Interviewer: The target is a ricin B lectin domain-containing protein from Actinosynnema sp. ALI-1.44.

Target sequence: MADDREVVENGVRGLCLDNSNEKVGDTKQIRVQVWGCHGNDNQRWDLDRDTGEIKQGDLCLDGFSKREGGDVVLWPCNGKEHQKWWRDGKRFRNGANHELCLDADARADVGNGTRVQLYWCRGDDHANQLWFVHDLD

Starting nanobody, numbered sequentially: QVQLQESGGGLVQPGGSLRLSCIASGRTLSGYTIGWFRQVPGKERTFVSGIYWNGGSTYYVNSVKGRFTISRDRAKNTVYLQMNSLKPEDTAVYYCAAQDWRSTPQYWGQGTQVTVSS

Designer: Every structure and binding outcome here comes from prediction rather than measurement.

Interviewer: What happens with G50D and S57D, both in the binder's CDR2?

Designer: Predicted affinity falls. Neither the starting nanobody nor this design settles into a reliable pose, so contacts cannot explain what the added negative charges do. The start remains the incumbent.

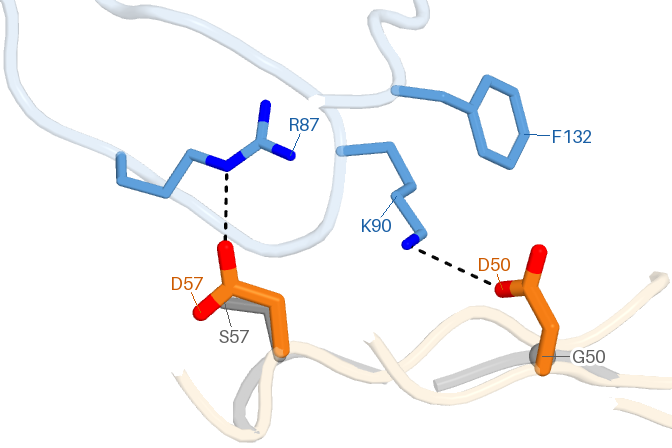
G50D and S57D near target R87, K90 and F132, with the old binder laid onto the new pose; old side chains are gray, new ones orange and target residues blue. The close-ups each come from a single predicted structure, whose polar contacts are dashed; the text counts only contacts that most of the models share.

Interviewer: How about Y52F in CDR2 with S103R in CDR3?

Designer: Predicted affinity rises sharply, and a well-defined pose appears. Binder F52 rests against target R49, G52 and W86, while binder R103 only grazes target R87. Losing the tyrosine hydroxyl may help the ring lie on that surface, but the replacements come together, so neither can take the credit. This design becomes the incumbent.

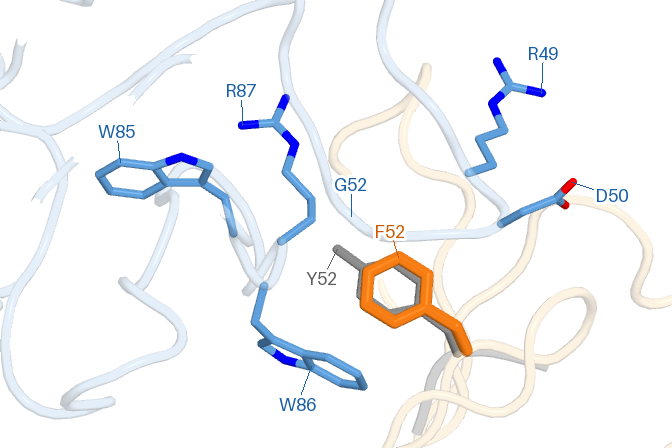
Y52F with target R49, D50, G52, W85, W86 and R87.

Interviewer: What does Y59N in CDR2 do?

Designer: It brings a large fall in predicted affinity. The tyrosine lies against target K84, W86, G95 and H98, whereas the smaller asparagine keeps only H98. Binder T104 also loses contact with target F132. In this setting, the ring's broad surface seems to help seat the binder. Y59 stays.

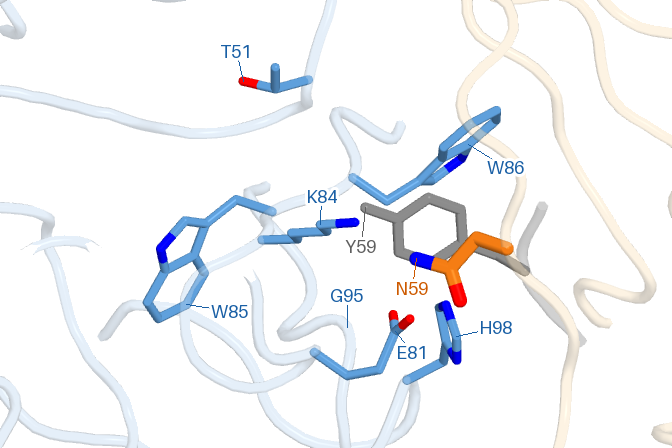
Y59N with target E81, K84, W86, G95 and H98.

Interviewer: And W101L with Q106R, both in CDR3?

Designer: Predicted affinity falls steeply, and the pose becomes uncertain. In the incumbent, W101 nestles among target L47, R49, G52, I54, R87 and F92, and Q106 hydrogen-bonds to target D88. Leucine probably fills too little of the tryptophan's space, although the arginine could also contribute. Neither is kept.

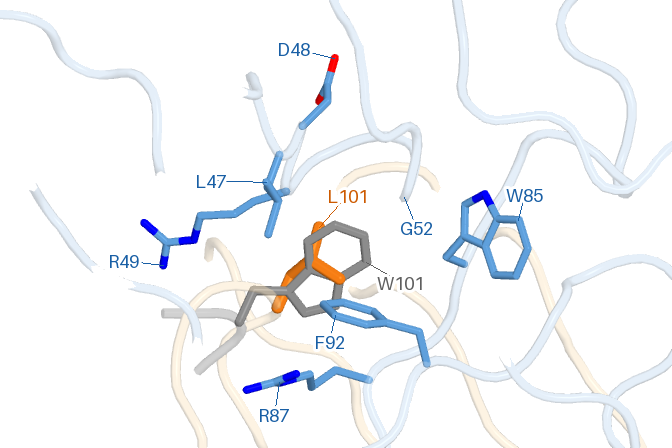
W101L with target L47, R49, G52, R87 and F92.

Interviewer: What comes of I51L and N54K in CDR2?

Designer: Predicted affinity falls a long way, with no dependable pose. Binder I51 only brushes target W86, but N54 hydrogen-bonds to target D50. Lysine might seem a natural partner for that aspartate, yet it may be too long to reproduce the asparagine's geometry. The leucine's part cannot be separated out.

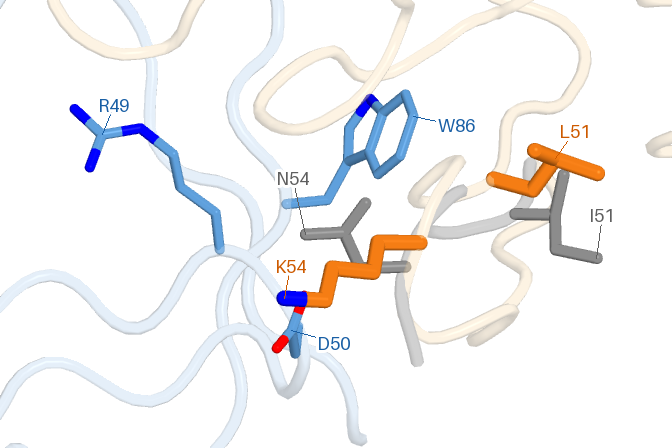
N54K and I51L with target R49, D50 and W86.

Interviewer: How does G31E in CDR1 fare?

Designer: There is a large fall in predicted affinity, and the model cannot place the binder reliably. The glycine sits at the edge of target R49. Glutamate could in principle pair with that arginine, so the result suggests that this spot lacks room or needs glycine's backbone flexibility.

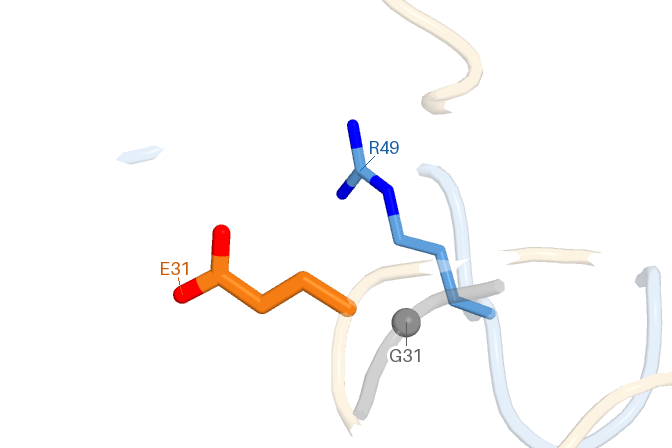
G31E with target R49.

Interviewer: What about Y59S in CDR2 together with D100G in CDR3?

Designer: Predicted affinity falls heavily, and the pose is no longer clear. The design gives up both the ring against target K84, W86, G95 and H98 and the salt bridge from binder D100 to target R49. Either loss could be responsible, and the incumbent keeps both residues.

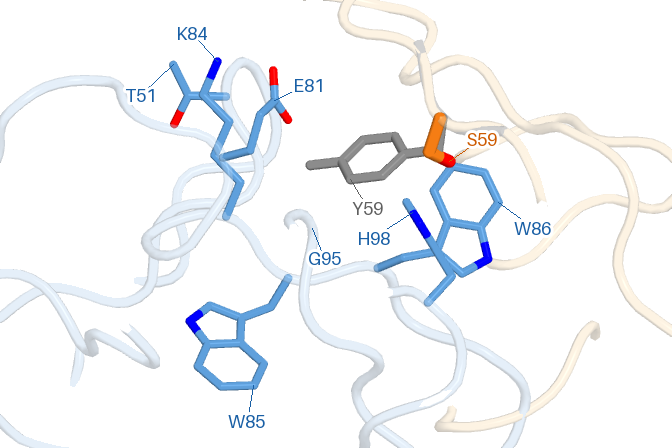
Y59S near target K84, W86, G95 and H98, with the variant laid onto the earlier design's pose.

Interviewer: Take R102N in CDR3. What is the result?

Designer: Down goes predicted affinity, by a wide margin, and no trustworthy pose remains. Binder R102 presses against target R49, putting like charges close together. Asparagine removes that repulsion, but evidently this is not enough. A short polar side chain may offer nothing in place of the arginine's packing.

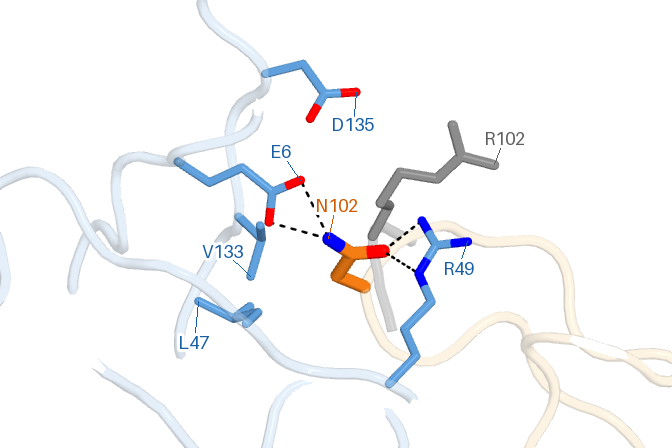
R102N with target E6, L47, R49 and V133.

Interviewer: And R102W with R103S in the same loop?

Designer: Predicted affinity falls markedly, again without a settled pose. Tryptophan replaces the arginine beside target R49, and serine restores the starting residue where binder R103 skims target R87. The large ring may not fit, or R103 may matter more than its light contact suggests. Both arginines stay.

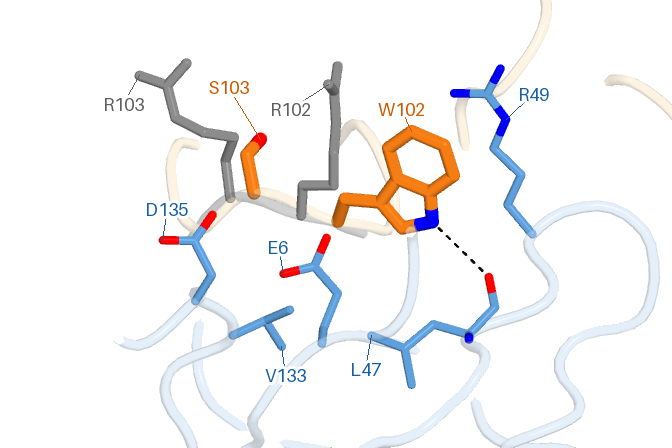
R102W and R103S with target E6, L47, R49, V133 and D135.

Interviewer: What follows from I51N in CDR2 and T104S in CDR3?

Designer: A steep fall in predicted affinity, with the pose left in doubt. Binder T104 sits against target G89, K90 and F132, and serine lacks its methyl group. I51 has little contact with the target, but a polar residue there could unsettle the nanobody's own packing. Either explanation is plausible.

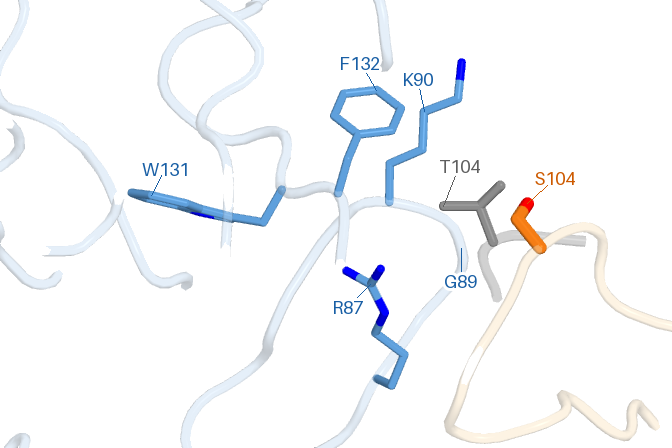
T104S near target G89, K90 and F132, with the variant laid onto the earlier design's pose.

Interviewer: How do I34V in CDR1 and G55L in CDR2 turn out?

Designer: Predicted affinity falls substantially, and no convincing pose emerges. Binder I34 only just reaches target W86, and G55 only just reaches target D50, so lost contacts explain little. Glycine may be needed for the CDR2 turn, or valine may underfill the binder's core.

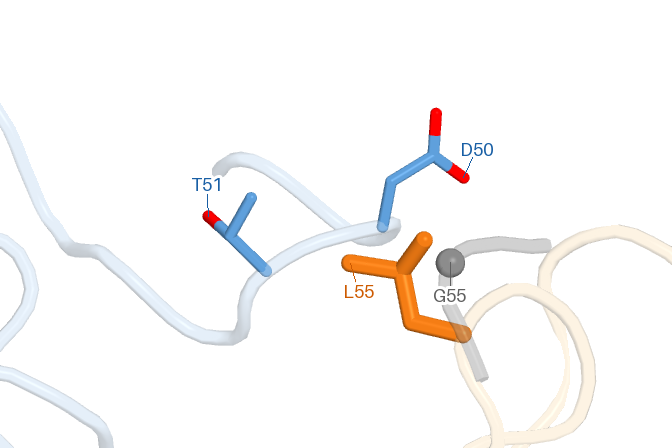
G55L with target D50 and T51.

Interviewer: What happens when Y59N is combined with R102P?

Designer: Predicted affinity rises, and this design takes over as incumbent. Binder P102 trades the arginine's contact with target R49 for packing on target L47 and V133, and its backbone hydrogen-bonds to target R87. Binder N59 loses the tyrosine's contact with target K84 but keeps W86, G95 and H98, adding hydrogen bonds to E81, H98 and the G95 backbone. The backbones of binder G31 and W101 gain hydrogen bonds to target R49, although binder R103 now lies near that like charge.

Interviewer: How does that square with Y59N alone?

Designer: Alone, it lowers predicted affinity sharply, so the proline makes the difference here. It may stiffen CDR3 and seat the binder so that the asparagine reaches its partners. Whether asparagine beats tyrosine once the proline is present remains untested.

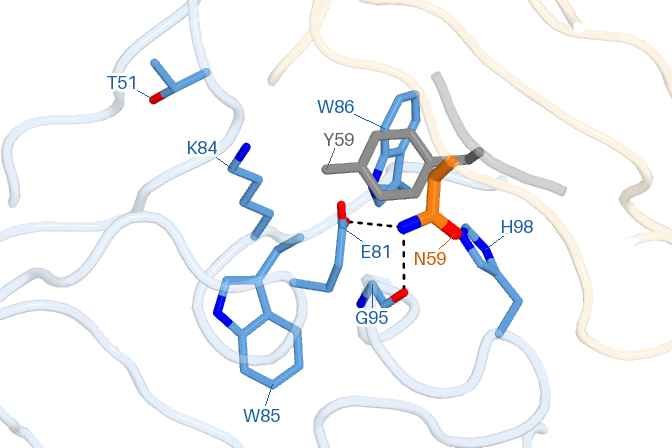
Y59N with target E81, K84, W86, G95 and H98.

Interviewer: What do F52Y and T58I in CDR2 give?

Designer: Predicted affinity falls. The tyrosine keeps the phenylalanine's contacts with target T51, G52 and W86 and hydrogen-bonds to the target's W85 backbone, but loses target D50. Binder T58 lightly touches target E81 and W86, while isoleucine makes no lasting contact. Elsewhere, binder P102 gains target F92, and binder N59 stops packing against target G95. The new hydrogen bond apparently does not offset the costs of the pair, so the incumbent stands.

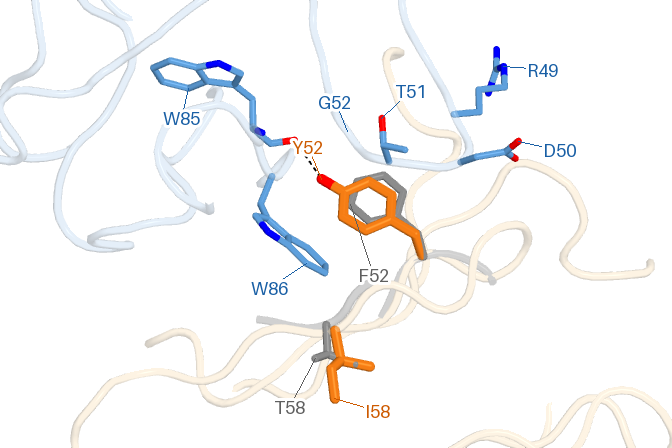
F52Y and T58I with target D50, T51, G52, W85 and W86.

Interviewer: And W101L on its own?

Designer: Predicted affinity falls drastically, and the pose loses definition. The incumbent's tryptophan contacts target L47, D48, R49, G52, I54, R87 and F92, and hydrogen-bonds to the target's W85 backbone. Leucine is hydrophobic too, but it has neither the broad ring nor a side-chain hydrogen-bond donor. This design isolates the replacement and points to W101 as an anchor.

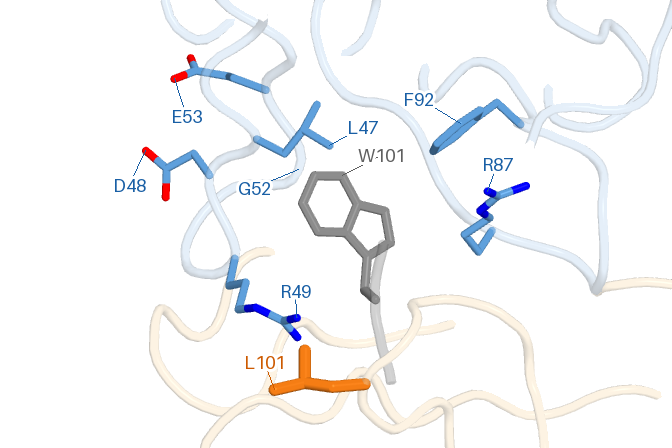
W101L near target L47, D48, R49, G52, R87 and F92, with the variant laid onto the earlier design's pose.

Interviewer: What is the effect of G50I with F52S in CDR2?

Designer: The fall in predicted affinity is large, and the binder has no reliable placement. Serine removes the ring that covers target D50, T51, G52 and W86. Isoleucine adds bulk where binder G50 just meets target W86. Lost packing, crowding or both could be at work, and neither replacement is kept.

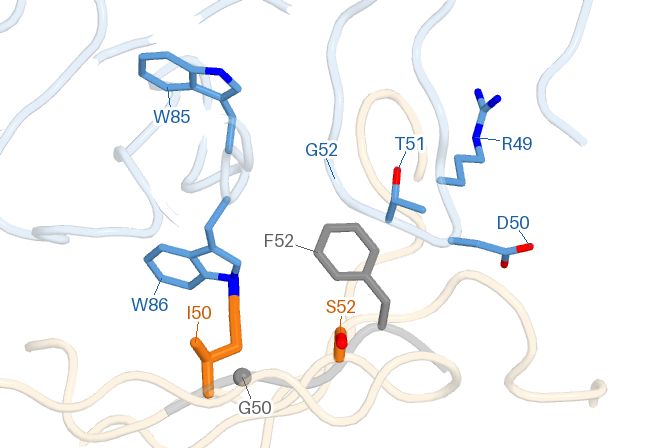
F52S and G50I with target D50, T51, G52 and W86.

Interviewer: How does P105K in CDR3 do?

Designer: Predicted affinity rises, making this the incumbent. Neither the proline nor the lysine has a stable contact with the target, and the backbone hydrogen bond from binder G31 to target R49 disappears, so the contacts do not explain the gain. A freer loop, or added positive charge facing an acidic protein, might help.

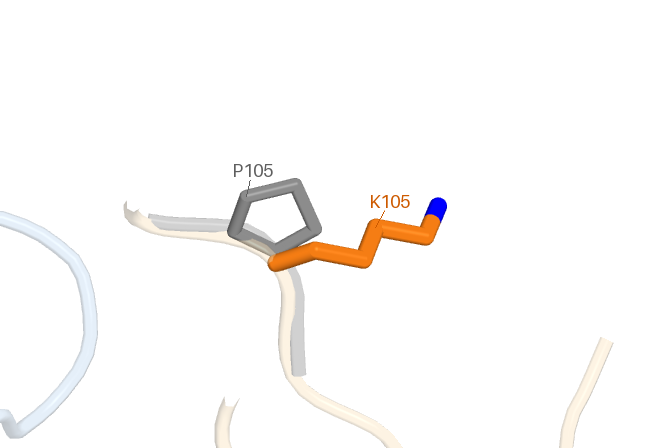
P105K, with no target residue close enough to be drawn.

Interviewer: Which design is best overall?

Designer: That one, carrying Y52F, Y59N, R102P, S103R and P105K. Its predicted affinity is far above the start's, and its interface is modelled with confidence.

Final nanobody: QVQLQESGGGLVQPGGSLRLSCIASGRTLSGYTIGWFRQVPGKERTFVSGIFWNGGSTNYVNSVKGRFTISRDRAKNTVYLQMNSLKPEDTAVYYCAAQDWPRTKQYWGQGTQVTVSS

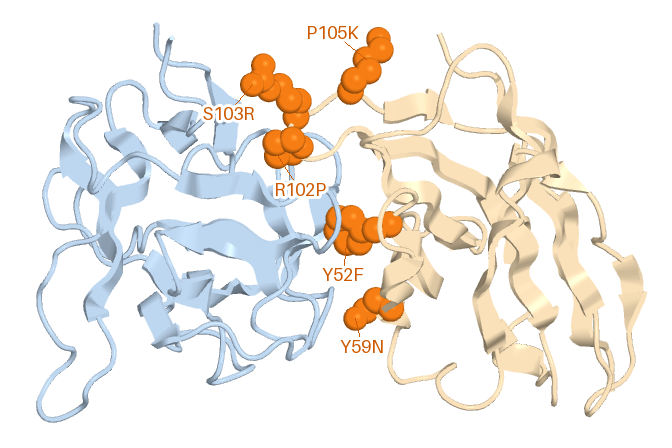
The whole final complex, with the target pale blue, the binder pale orange and side chains that differ from the start as orange spheres.

Interviewer: So what does this target want from a binder?

Designer: The predictions favor a CDR3 anchored by tryptophan at 101, among target L47, R49, I54, R87 and F92. Beside it, binder D100 forms a salt bridge with target R49, and a compact proline at 102 meets target L47 and V133. Binder R103 pairs with target E6, despite lying near target R49. Binder T104 rests on target G89, K90 and F132, while binder Q99 and Q106 hydrogen-bond to the target's G89 backbone and D88, respectively. Lysine is preferred to proline at 105, for unclear reasons.

Around target W86, the predictions favor phenylalanine at binder position 52, supported by binder T33, with binder N54 against target D50. Asparagine at 59 reaches target E81 and H98 when proline occupies 102, but tyrosine is preferred when arginine does. The binder's framework F47 also leans on target H98.

They argue against leucine at binder position 101, glutamate at 31 and asparagine at 102. Less certainly, since those replacements come in pairs, they discourage enlarging binder G50 or G55, shrinking F52, or giving up D100 or T104. Above all, they favor side chains that fit, because neither adding an opposite charge nor removing a like one is enough to raise predicted affinity here.